# Reading the interface between a minibinder and an Rrf2 family regulator

We begin with an 81-residue helical minibinder resting against a bacterial Rrf2 family transcriptional regulator.

Target sequence: MQLAKGIEWTTHICTILAVLPEGKGLSVDALAEFFELPSGYLSKQMQLLRRAGIAASVRGKSGGYRLARPVDTITLLDIVQAIEGRGPAFRCTEIRQNGPCALKRSDCKRPCEIASAFAAAEDVYHQALAAKSLANIMQEAAANSTPEHMIEIANWVQAQIA

Starting binder: SEEEKKFVAEIAKKFVKFLVDFLAKIISDGANSEEAERKAPELKEIFEEHAELVKSIDDPSKEKIEKLRKLLERLEELKKQ

The binder's first helix runs from Lys13, which forms a salt bridge with target Asp72, to Ile27, which nestles among target Val19, Pro21, Ala154, Val157, Gln158 and Ile161. On its second helix, Phe47 lies against target Gln139 and Ala142, His50 hydrogen-bonds to target Gln139, and Lys44 bonds to the target backbone.

Nothing here is measured in a lab: structures and outcomes alike are computed. Each mutant is built from and compared with the reference, the best design so far.

## V16I and A24R

Would you expect V16I with A24R to help the binder engage the target? No, predicted engagement seems unaffected. The binder's Ile16 adds target Met138 to valine's contact with Ala135. Its Arg24 hydrogen-bonds to the backbone of target Ala18 and Leu20, where alanine only grazed the surface. Meanwhile, binder Lys13 loses its salt bridge. The new contacts bring no net benefit, so we keep the starting design.

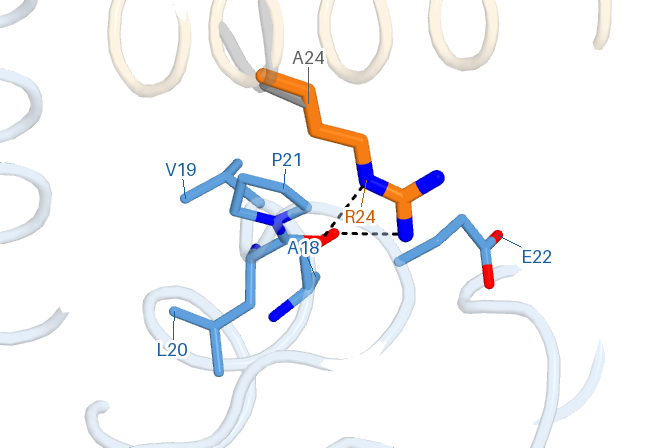
A24R beside target Ala18, Val19, Leu20 and Pro21, with the old side chain gray, the new one orange and target residues blue. In every panel, a dashed line is a polar contact in that particular model; the text goes by what most predictions agree on, which may be fewer bonds.

## V16E, L19M and V20A

Do V16E, L19M and V20A together raise, lower or preserve binding? They lower predicted binding sharply, leaving no reliable placement for the binder. In the reference, these side chains face a largely nonpolar patch comprising target Ala18, Ala135, Met138 and Ala142. Burying glutamate's charge there is plausibly costly, but three simultaneous substitutions prevent us from singling one out.

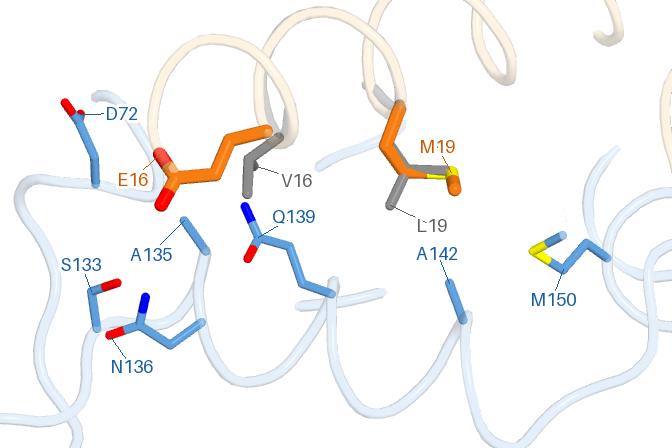
V16E and L19M near target Ala135, Gln139 and Ala142.

## S1G

Say we engineer S1G into the binder: gain, loss or no real change? No real change is predicted. Neither serine nor glycine makes lasting contact with the target from this end of the chain, which probably explains the indifference.

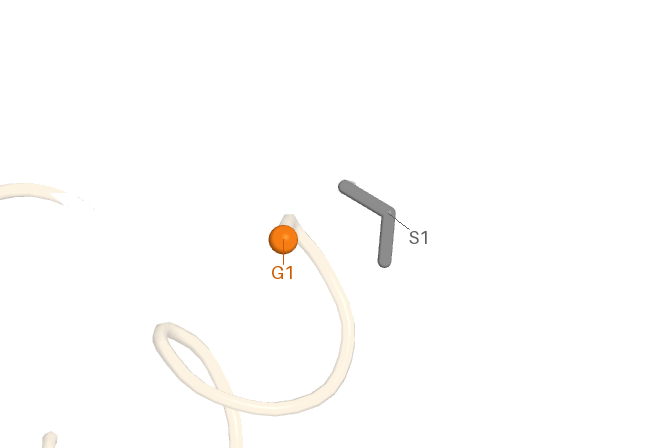
S1G, with no target residue near enough to draw.

## A12E

Is it correct that the A12E mutant outperforms the reference? No, its predicted performance is on par. The binder's Ala12 only brushes target Gln139, while glutamate reaches it with a hydrogen bond. An exposed bond may do little more than replace one with water, and the substitution is not kept.

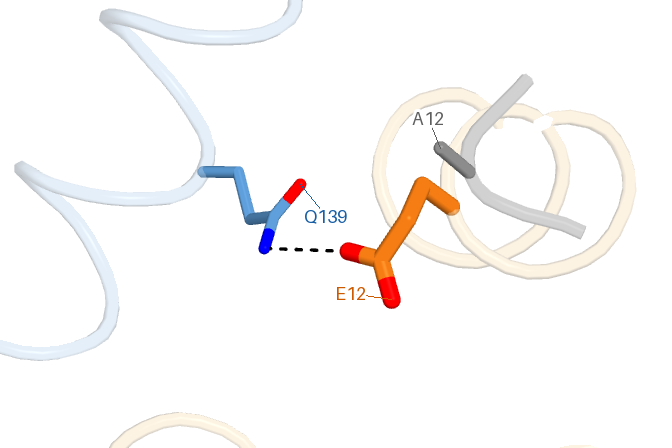
A12E beside target Gln139.

## H50K

Does H50K make the binder less effective? No, it is predicted to be more effective, and becomes the reference. Lysine preserves histidine's hydrogen bond to target Gln139 but gives up the packing against it. Binder Leu19 now packs against that glutamine and binder Phe47 adds target Ala143, although the Lys13 salt bridge disappears. Perhaps the flexible lysine lets these hydrophobic neighbors settle closer.

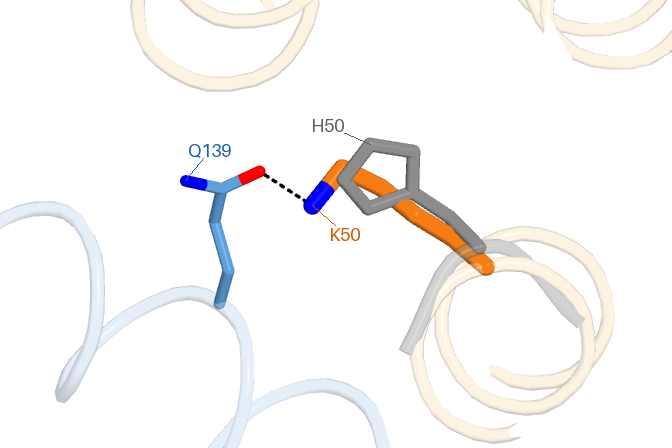
H50K beside target Gln139.

## L19V and F47V

Does L19V with F47V weaken or strengthen binding? It greatly weakens predicted binding, and no trustworthy arrangement of the complex emerges. The binder's Leu19 and Phe47 had jointly covered target Met138, Gln139, Ala142 and Ala143. Two short valines probably cannot span that surface, though their separate costs are unknown.

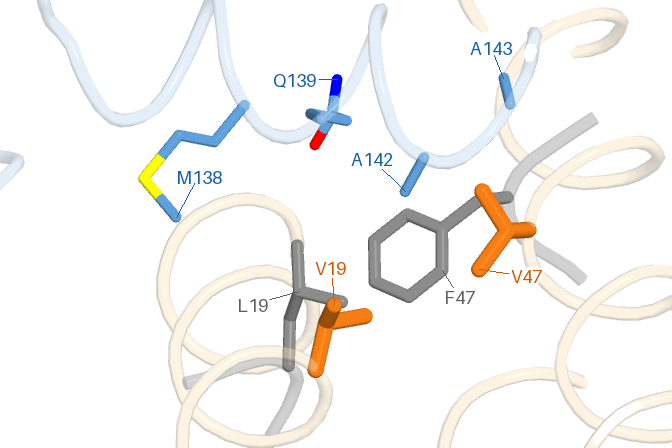
F47V and L19V near target Met138, Gln139, Ala142 and Ala143.

## V16I, L19F and L23V

Would you expect V16I, L19F and L23V to help engagement? No, they are predicted to hinder it severely, with no dependable docking. The binder's Leu19 had fitted against target Met138, Gln139 and Ala142, and its Leu23 against target Val19. All the replacements are hydrophobic, so shape is the likely problem: a ring may crowd one spot while valine leaves a gap at another.

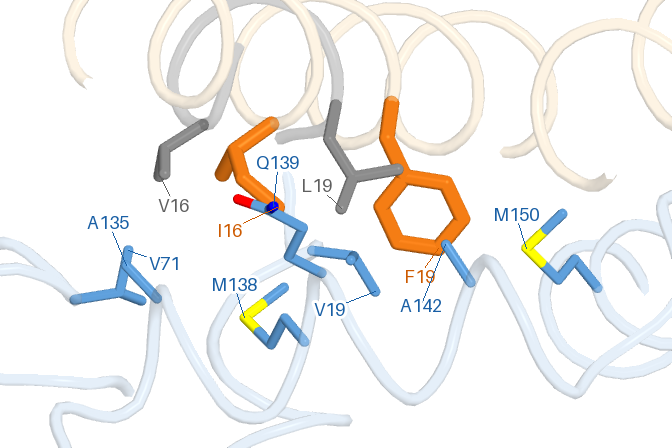
L19F and V16I near target Ala135, Met138, Gln139 and Ala142.

## A24R and P41K

Does A24R with P41K raise, lower or preserve binding? It raises predicted binding substantially, giving us a new reference. Unlike the small alanine, binder Arg24 packs against target Val19 and Leu20 and hydrogen-bonds to the backbone of Ala18 and Leu20. Binder Lys41 touches target Pro147 just as proline did, while binder Ala31 loses its packing against target Asn155.

Arginine suits exposed backbone carbonyls, and removing a proline may steady the binder's second helix. Since A24R brought no gain alongside V16I, we cannot simply credit the arginine.

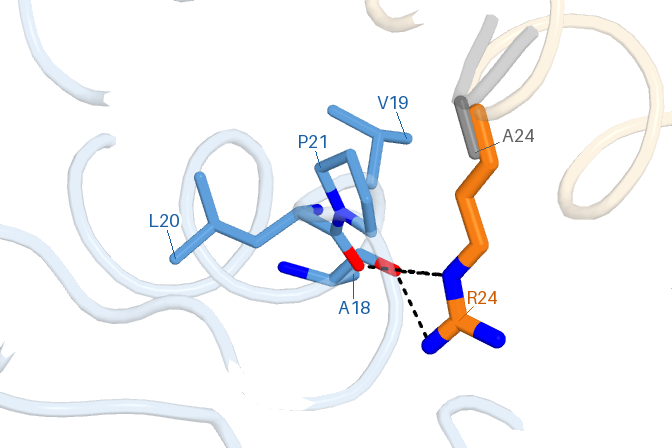
A24R beside target Ala18, Val19, Leu20 and Pro21.

## R24H

Say we introduce R24H: gain, loss or no real change? A loss is predicted. Histidine gives up arginine's backbone hydrogen bonds and only skims target Val19, Leu20 and Pro21. Binder Ile27 also loses contact with target Pro21. Beyond the missing bonds, the rigid ring may sit awkwardly against this stretch and disturb nearby packing.

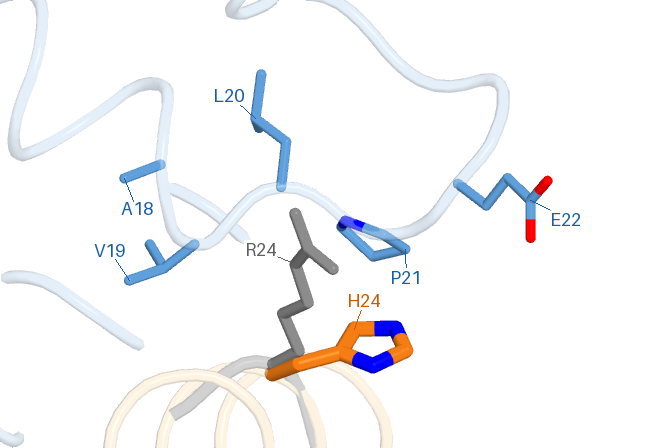
R24H beside target Ala18, Val19, Leu20 and Pro21.

## F47S

Is it correct that the F47S mutant outperforms the reference? No, it is predicted to underperform by a wide margin. Serine still touches target Ala142 and Ala143 but no longer reaches Gln139. Farther away, binder Ala31 loses its packing against target Ile151 and its backbone bond to Asn155. This lone substitution suggests that a large hydrophobic side chain at position 47 helps seat the whole binder.

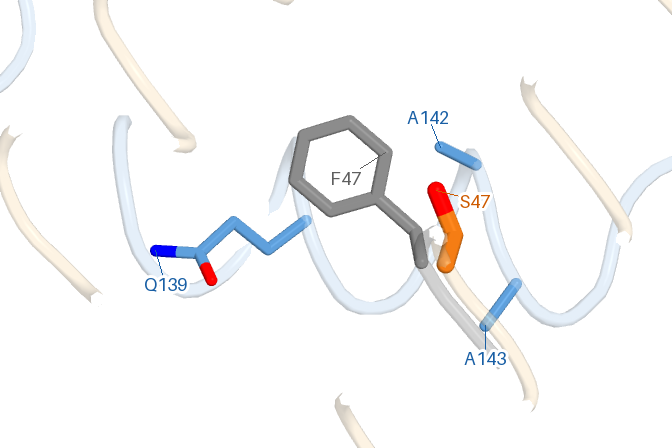
F47S opposite target Gln139, Ala142 and Ala143.

## I26L, E48Q and K62E

Do I26L, E48Q and K62E make the binder less effective? No, the mutant is predicted to be more effective, and all three carry forward. Where isoleucine scarcely met target Ala154, binder Leu26 packs against Met150, Ile151 and Ala154. Binder Gln48, whose amide can donate a hydrogen bond as charged glutamate cannot, bonds to the backbone of target Ala143, while binder Lys44 loses its bond there. Position 62, on the binder's third helix, makes no stable target contact either way. Better hydrophobic fit is a plausible cause, but no substitution is isolated.

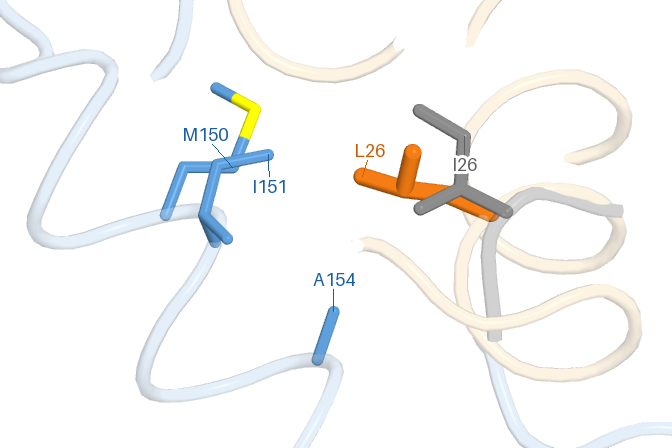
I26L against target Met150, Ile151 and Ala154.

## V16I and D29E

Does V16I with D29E weaken or strengthen binding? Neither; predicted binding holds steady, so the reference stands. The binder's Ile16 adds target Val71 and Gln139 to valine's contact with Ala135. Its Glu29, like the aspartate, hardly reaches target Gln158. Valine apparently fills its place well enough already.

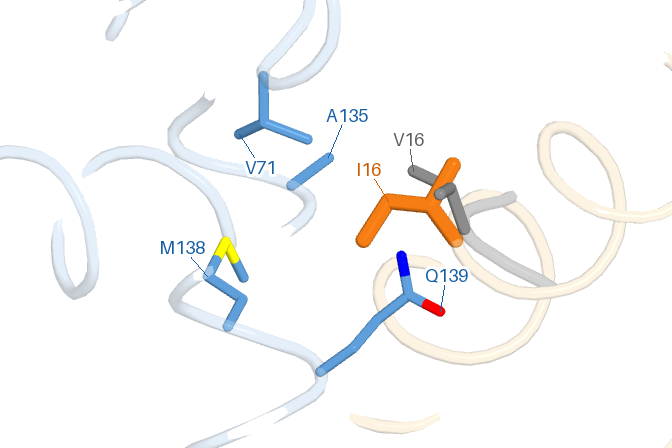
V16I among target Val71, Ala135, Met138 and Gln139.

## V16I and D21E

Would you expect V16I with D21E to help engagement? No, predicted engagement is essentially unchanged. Binder Ile16 again touches target Val71, Ala135 and Gln139, and neither acid at binder position 21 holds a target contact. Touching more residues need not improve a design, and we keep neither substitution.

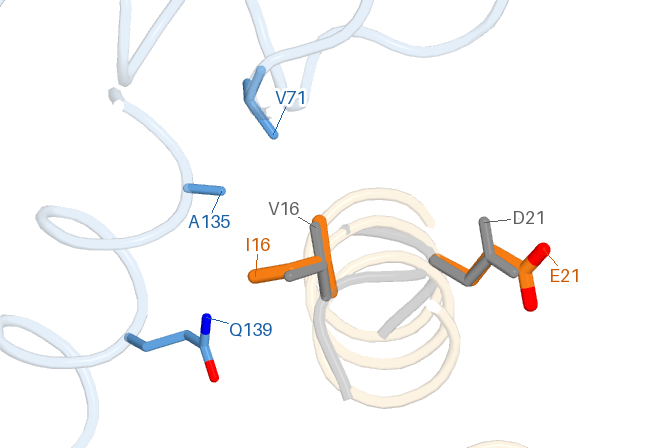
V16I and D21E, shown with target Val71, Ala135 and Gln139.

## V16L, I27M and F47M

Do V16L, I27M and F47M raise, lower or preserve binding? They lower predicted binding. Binder Leu16 adds target Val71 and Asp72, and Met47 retains phenylalanine's partners. Binder Met27 keeps target Val19, Ala154 and Val157 and gains Ile153, but loses Pro21 and Gln158, including the backbone bond to the latter. Binder Leu26 also slips off target Ile151, while Lys44 gains bonds to the target backbone. Flexible methionines may fit less snugly than a branched chain and a ring, though we cannot apportion the loss.

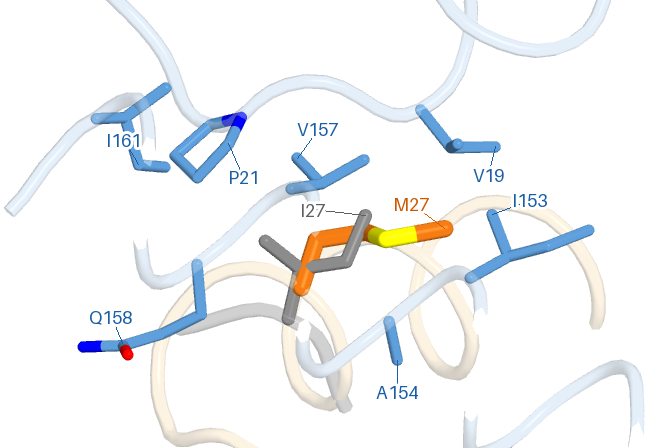
I27M among target Val19, Pro21, Ile153, Ala154, Val157 and Gln158.

## S28G, K41P and K44Q

Say we engineer in S28G, K41P and K44Q: gain, loss or no real change? The prediction is a loss. Binder Gly28 lacks the backbone bond to target Gln158, though Pro41 still touches target Pro147. Binder Gln44 bonds to the backbone of target Ala143 but surrenders lysine's bond to Ser145 and its packing against Ala143, Ser145 and Pro147. Binder Leu26 also leaves target Met150 and Ile151. Glycine and proline both tend to destabilize helices, which may compound the lost packing.

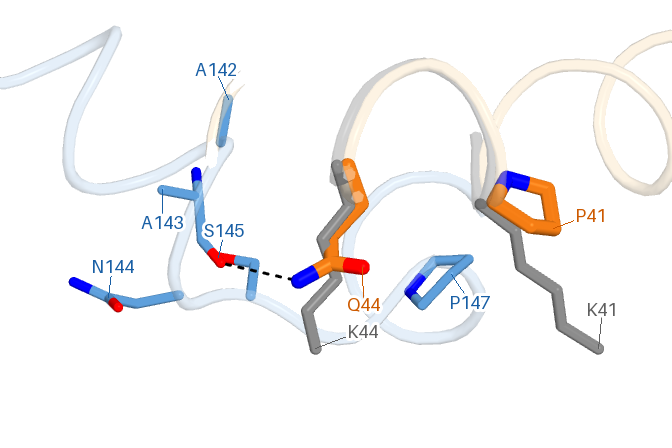
K44Q and K41P near target Ala143, Asn144, Ser145 and Pro147.

## R24A, D29E and L43V

Is it correct that R24A, D29E and L43V together outperform the reference? No, predicted performance is on par, and the reference stays. Binder Ala24 forfeits arginine's backbone bonds, Val43 loses leucine's contact with target Met150, and Glu29 remains marginal. New bonds from binder Lys44 to the backbone of target Ala143 and Asn144 may compensate, but the contacts do not clearly explain this tolerance. Arginine looks dispensable here, hinting that P41K mattered in the earlier gain and that histidine's trouble was its fit.

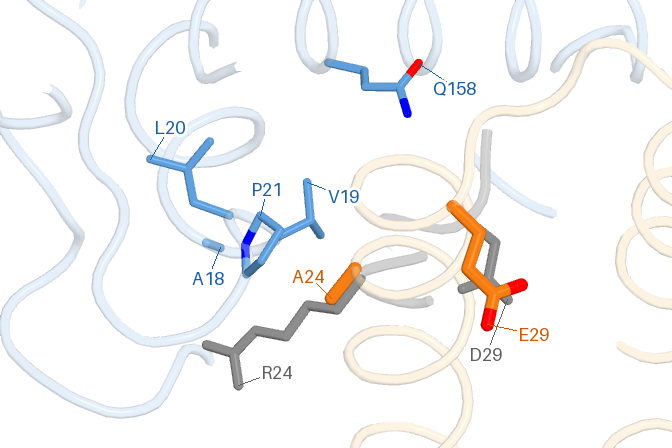
R24A and D29E, shown with target Ala18, Val19, Leu20, Pro21 and Gln158.

## V20I and D29E

Does V20I with D29E make the binder less effective? No, it is predicted to be equally effective, and is not adopted. Binder Ile20 turns valine's faint contacts with target Val71 and Met138 into packing, while Glu29 still only grazes target Gln158. This nonpolar spot seems to accept extra bulk without rewarding it.

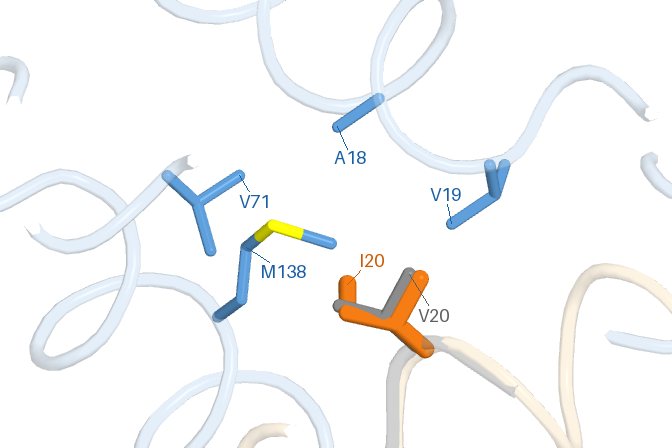
V20I near target Ala18, Val19, Val71 and Met138.

## What the target wants from a binder

The best design carries A24R, I26L, P41K, E48Q, H50K and K62E. It is predicted to bind far better than the start, with a confidently modelled interface.

Final binder: SEEEKKFVAEIAKKFVKFLVDFLRKLISDGANSEEAERKAKELKEIFQEKAELVKSIDDPSEEKIEKLRKLLERLEELKKQ

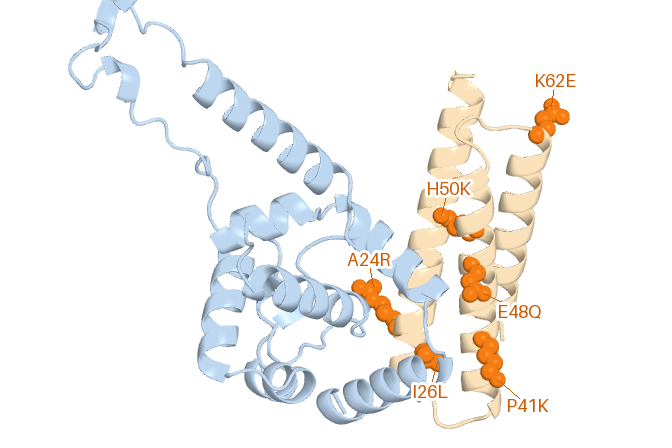
The whole final complex, with the target pale blue, the binder pale orange and side chains that differ from the start as orange spheres.

The predictions favor a closely fitted hydrophobic face. The binder's Leu19 and Phe47 cover the target helix from Met138 to Ala143, with the clearest single-substitution evidence supporting a large nonpolar residue at 47. Binder Leu23, Leu26 and Ile27 cover target Val19 and the helix from Met150 to Gln158. Valine or isoleucine serves at binder positions 16 and 20.

Around this core, the predictions favor lysine at binder position 50, facing target Gln139. The best design also pairs a helix-friendly Lys41 with Lys44 and Gln48 reaching the target backbone, although each was tested only in combination. Arginine fits at binder position 24, where alanine can also be tolerated.

The predictions argue against serine at binder position 47 and histidine at 24. More tentatively, they discourage putting charge into the nonpolar patch, shrinking or reshaping the core side chains, and placing glycine or proline in the contacting helices.